The starting design is a nanobody (VHH) modelled against a bacterial SnoaL-like polyketide cyclase. Nothing here is measured in an experiment: structures and binding effects alike are computed predictions.

Target sequence: MSAFQNATEFFHACESGRGWEACRGFAEHDAGFDSQATALTDISTLEAYTHWMHDIIHGPLSGSQYELNEATYDNENNTAIFFGTFFGVHSGEGGPIAPTGKKCASHYVYVMRLSDEGKITHMTKIWNDGWALAELGWV

Starting nanobody: DVQLQASGGGSVQAGGSLRLSCVASQNLSIDFSLGWYRQVPGSQRERVALIMGTYTEYAGSVEGRFTISRDNAKNSIYLQMNNLKPEDSAVYYCRAFFLEEYWGQGTQVTVSS

Modelled complex:
Amino acid sequence: MSAFQNATEFFHACESGRGWEACRGFAEHDAGFDSQATALTDISTLEAYTHWMHDIIHGPLSGSQYELNEATYDNENNTAIFFGTFFGVHSGEGGPIAPTGKKCASHYVYVMRLSDEGKITHMTKIWNDGWALAELGWV
Amino acid sequence: DVQLQASGGGSVQAGGSLRLSCVASQNLSIDFSLGWYRQVPGSQRERVALIMGTYTEYAGSVEGRFTISRDNAKNSIYLQMNNLKPEDSAVYYCRAFFLEEYWGQGTQVTVSS
């Protein structure tokens, strides 16, 4: 499986909210994570991020969906870039307020670095969390 | 606004155990990252343990000895500290974070040789 195919499989497993157990085969055990989004301040590993995605999708944003808008791979730097849209719906419990039924279509970018063996070593998320949370009424 | 009350600190001999508690003034949603930090005079606070939903992380120096947990019905987070060492002596602070951080007032842990 090519590095790009491996990264793409990770993307779908992660965005479907299947958690680390479904994602870990595509990544190094200690793969890193970072984002400038304030909502993700305490998340520093890819494992933690996949747990966060799982919890959000199976809790307050249950019934949400996603779309992969664009994807590309830089062979020279072993880097995959995904532009996605998350269609969030506040239909579940566990969020900062009771379910409101509000929706958001939140754009984001994942930048994934891969090893020569095609495993993710680091992911950066570019995301306007302030906008997304405001659309959901959480801020 | 979230207010946090930490308790359970004290003095113990090396090898002993303590359990810290932190009670929040309101429900903490799964959006909150919750943690315990510690600080010795003259140093920065260091994160000791983190819990987000059911996911946990620990500082390497305490892994296998400390356990963070939460009880949503009681708006509480806990730190079970086993096999304590003198280097674990510090003021321990609970923290809750969702876009803003909220801190408890700290509780002193002192571990003697």

Numbering is sequential along each chain, with no antibody scheme, and every swap is in the nanobody. Its CDR1 lies against target D55, P60, G94, G95 and W138, while CDR2 meets I43, E47, A48 and H51. CDR3 rests on target T38, A39, T41, P96 and L133. Nanobody S33 and R95 both engage target D42. This design is the first baseline, the best so far against which each candidate is compared.

## Candidate 1: S29T and Y55I

Nanobody S29 touches target G95, and Y55 lies against target E47, A48 and H51. What happens with a branched side chain at each position?

Result: The modelled interaction gets much weaker, and no reliable pose emerges. Losing the broad tyrosine ring may matter, but the two swaps cannot be separated.

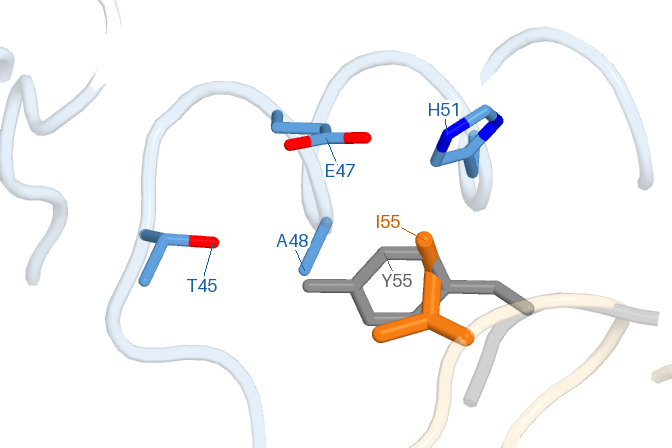
Y55I beside target T45, E47, A48 and H51, with the old side chain gray, the new one orange and target residues blue. Throughout, dashed lines are the polar contacts of just the one model drawn; the text goes by what most predictions agree on, which may be fewer bonds.

## Candidate 2: F98W

In CDR3, F98 rests on target P96. How does a larger ring fare?

Result: Predicted affinity is higher. W98 keeps P96 and reaches target L133 and W138, probably covering more of this nonpolar patch. Nanobody T54 also gains a hydrogen bond to target D55. F98W joins the baseline.

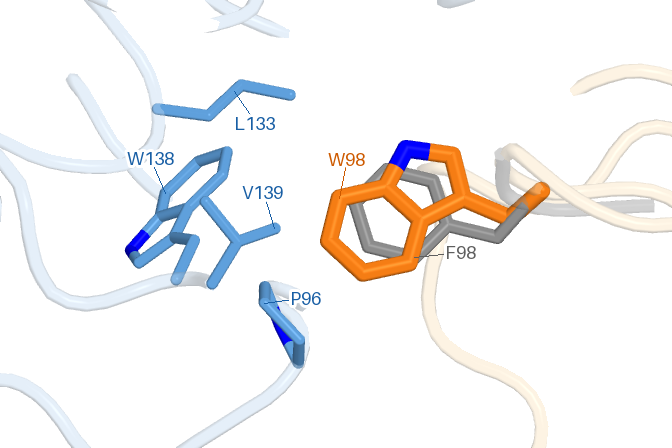
F98W with target P96, L133, W138 and V139.

## Candidate 3: S29N and L99V

Nanobody S29 meets target G95, while L99 nestles against target T38, A39 and L133. What follows from lengthening the first and shortening the second?

Result: Predicted affinity is far lower. N29 only grazes target G94 and G95, V99 meets target V139 instead, and nanobody T54 loses its hydrogen bonds. Valine may lack the necessary reach, though either swap could be responsible. The baseline stays.

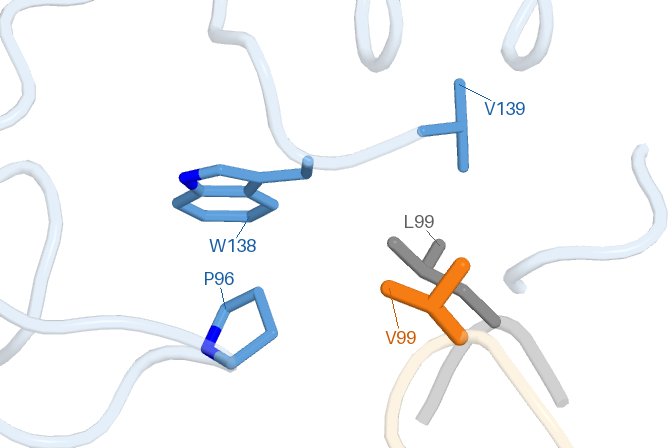
L99V, with the designs superimposed, near target P96, W138 and V139.

## Candidate 4: L50A and E57P

In CDR2, L50 just brushes target D42, and E57 does the same to target T45 and A48. Do such peripheral positions matter?

Result: The modelled interaction gets much weaker, and the nanobody binds in a different pose. A50 has no lasting contact, and P57 skims target E70. The old contacts hardly explain this; a smaller side chain or a rigid proline may disturb the loop's shape.

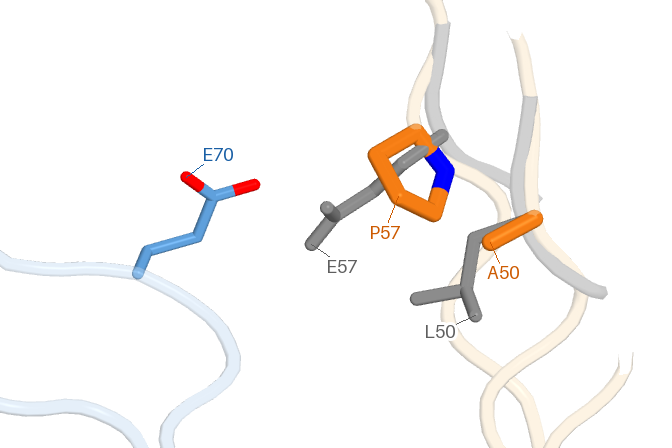
E57P and L50A, with the designs superimposed, and target E70.

## Candidate 5: R95Y

Nanobody R95 forms a salt bridge with target D42. What does tyrosine do in its place?

Result: Predicted affinity is much lower. Y95 touches D42 and hydrogen-bonds to it, but a neutral hydroxyl is probably a poor substitute for a positive charge. Nanobody M52 also loses target I43, and T54 loses a hydrogen bond to target D55.

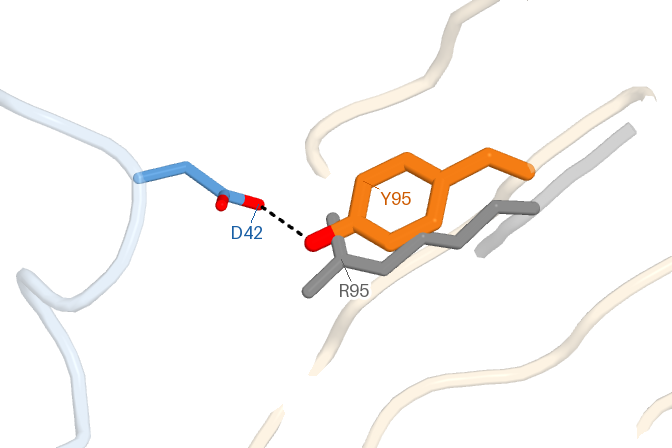
R95Y beside target D42.

## Candidate 6: S33R and R95I

Nanobody S33 hydrogen-bonds to target D42, the salt-bridge partner of R95. What if the arginine moves from CDR3 to CDR1?

Result: The modelled interaction again gets far weaker. R33 does form the salt bridge, also bonding to the target's A39 backbone and touching I43 and W52, while I95 has no stable contact. However, the pose shifts, pulling nanobody S29 off target G95, and I30 off target D55 and P60. Where the charge sits seems to matter.

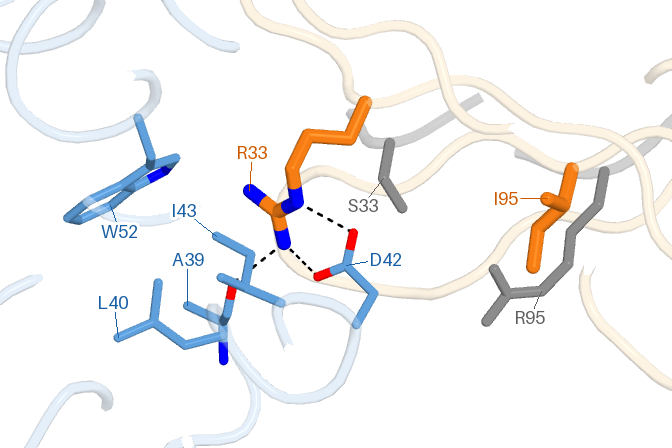
S33R and R95I with target A39, L40, D42, I43 and W52.

## Candidate 7: W98D and L99I

Nanobody W98 covers target P96, L133 and W138, and L99 meets target T38, A39 and L133. How do an acid and a leucine isomer fare here?

Result: Predicted affinity is far lower, with no dependable pose. A charge on a nonpolar patch is the likelier cause, although L99I is not tested alone.

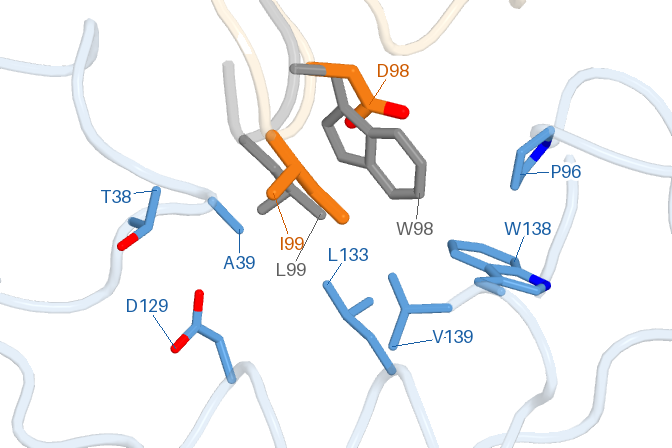
W98D and L99I superimposed on the baseline pose, with target T38, A39, P96, D129, L133, W138 and V139.

## Candidate 8: T54L

Nanobody T54 hydrogen-bonds to target D55 through both backbone and side chain. What does leucine make of this position?

Result: The modelled interaction gets much weaker, and the pose becomes uncertain. Leucine is bulkier and has no hydroxyl, so it plausibly suits the neighboring carboxylate poorly.

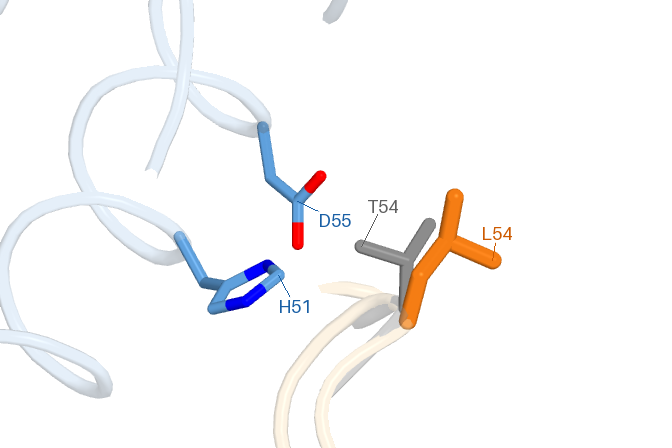
T54L superimposed on the baseline pose, beside target H51 and D55.

## Candidate 9: F97H

Nanobody F97 leans on target T41. Does a polar ring change things?

Result: Predicted affinity is about the same. H97 hydrogen-bonds to target D42, and CDR1 gains contacts with target W52, I56 and P96. These gains may merely offset the lost packing on T41. The baseline keeps F97.

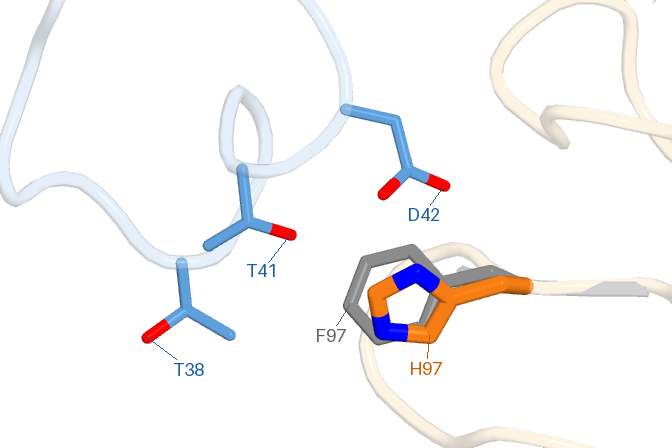
F97H with target T38, T41 and D42.

## Candidate 10: D31A

In CDR1, D31 sits against target W138. What does trimming it to alanine do?

Result: The modelled interaction gets stronger, although A31 makes only glancing contact with target G94 and P96. The benefit probably comes from removing a charge that is costly to bury in nonpolar surroundings. D31A is carried forward.

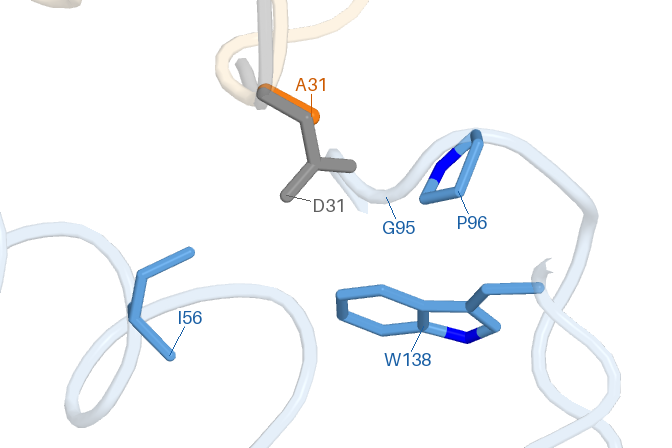
D31A with target I56, G95, P96 and W138.

## Candidate 11: A31L and G53K

Nanobody A31 skims target G94 and P96, and G53 hardly reaches target D55. What happens when both grow?

Result: Predicted affinity is higher, and both swaps enter the baseline. L31 fits against target I56, P96 and W138, while K53 lies along target D55. Nanobody M52 gains target A48, H51 and W52. Leucine likely fills nonpolar space and lysine may complement the acid, though no salt bridge appears. Neither swap can take sole credit.

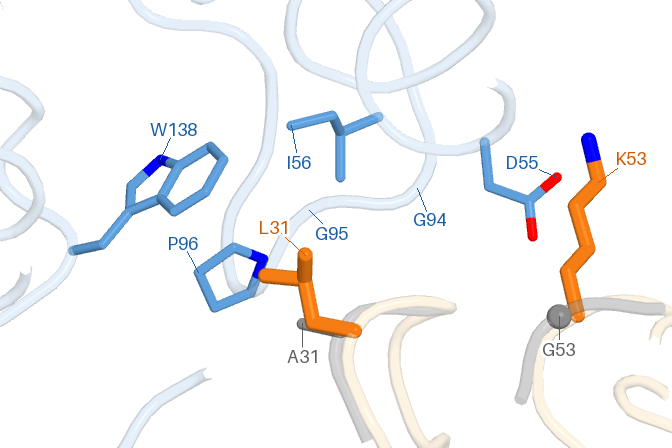
A31L and G53K with target D55, I56, G94, G95, P96 and W138.

## Candidate 12: I30Y and W98V

Nanobody I30 touches target D55, P60 and G94, sharing a backbone hydrogen bond with G94. W98 spans target P96, L133 and W138. What comes of enlarging one and shrinking the other?

Result: The modelled interaction gets weaker. Y30 only brushes G94, and V98 has no consistent contact. Nanobody L31 takes over P60 and the G94 bond but leaves P96, suggesting that CDR1 slips. Both swaps give up packing, and the baseline stands.

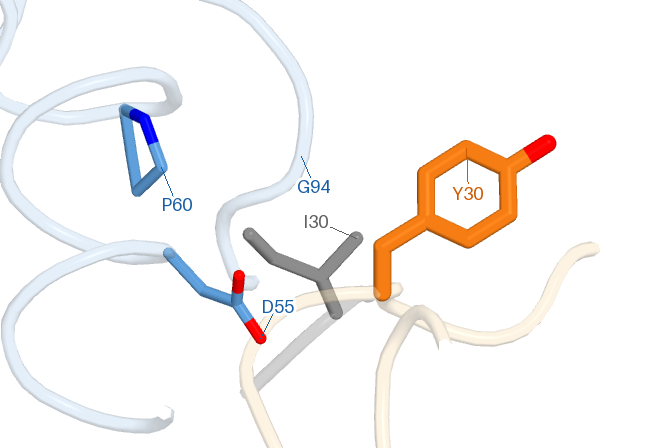
I30Y with target D55, P60 and G94.

## Candidate 13: S33D

Nanobody S33 touches and hydrogen-bonds to target D42. How does aspartate compare?

Result: Predicted affinity is lower. D33 places its negative charge beside D42, probably trading a hydrogen bond for repulsion. Nanobody M52 also loses target I43 and A48.

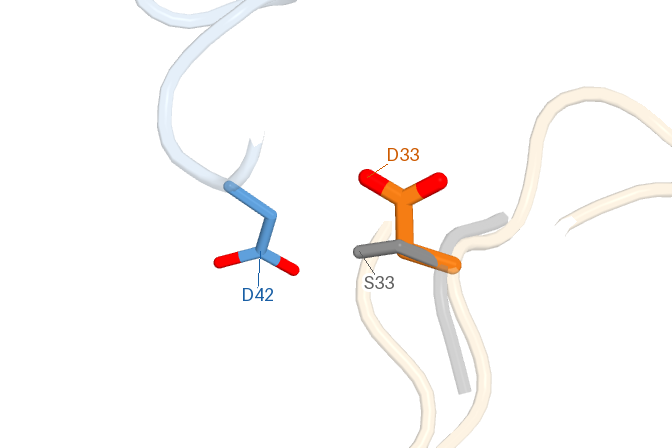
S33D beside target D42.

## Candidate 14: K53Y and Y55E

Nanobody K53 lies along target D55, and nanobody Y55 covers target E47, A48 and H51. What do a ring at the first position and an acid at the second bring?

Result: The modelled interaction gets far weaker. Y53 still touches target D55, and E55 hydrogen-bonds to target H51 but sits near the like-charged E47. Nanobody M52 loses target A48, H51 and W52. Repulsion and lost packing may both contribute, with the share of each swap unknown.

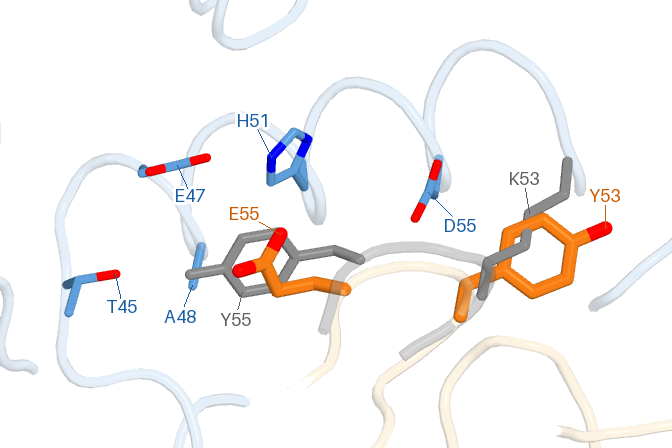
K53Y and Y55E with target T45, E47, A48, H51 and D55.

## Candidate 15: F97Q and W98F

Nanobody F97 rests on target T41, and W98 on target P96, L133 and W138. How do an amide and a smaller ring fare together?

Result: Predicted affinity is lower. Q97 bonds to the target's T38 backbone and touches T41 and D42. F98 meets target A39 and W138 but not P96 or L133, while nanobody L99 loses T38 and A39. The new hydrogen bond apparently cannot repay the lost packing, consistent with the earlier preference for W98.

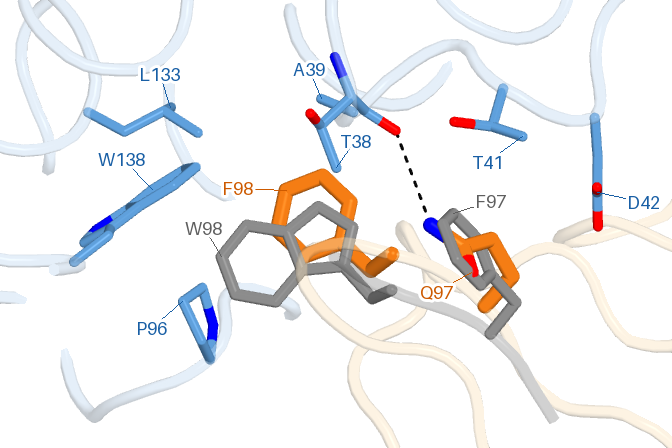
F97Q and W98F with target T38, A39, T41, D42, P96, L133 and W138.

## What this target wants

The best design is candidate 11, which differs from the start by D31L, G53K and F98W. Its predicted affinity is far higher than the start's, and its interface is modelled with confidence.

Final nanobody: DVQLQASGGGSVQAGGSLRLSCVASQNLSILFSLGWYRQVPGSQRERVALIMKTYTEYAGSVEGRFTISRDNAKNSIYLQMNNLKPEDSAVYYCRAFWLEEYWGQGTQVTVSS

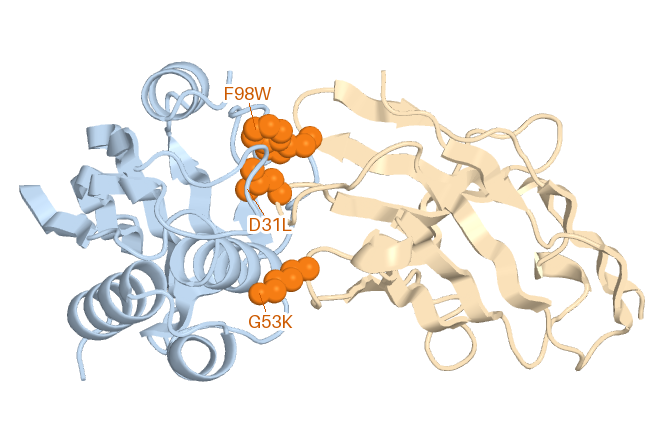
The final complex, with the target pale blue, the nanobody pale orange and the changed side chains as orange spheres.

The predictions favor nonpolar cover around target P96 and W138, with tryptophan at nanobody position 98 and an uncharged residue such as leucine at 31. Target D42 is best served by the charge of nanobody R95 and the small hydroxyl of S33. Near target D55, the predictions favor threonine over leucine at 54, although its hydrogen bonds are not evident in the final model, and they accommodate lysine at 53.

Nanobody I30, M52, Y55 and L99 supply further hydrophobic or aromatic packing, though none is tested alone. Position 97 accepts phenylalanine or histidine. The predictions argue against acids facing target D42, E47 or the nonpolar patch, against shrinking the CDR3 side chains that cover that patch, and against giving up a salt bridge or broad packing for a hydrogen bond.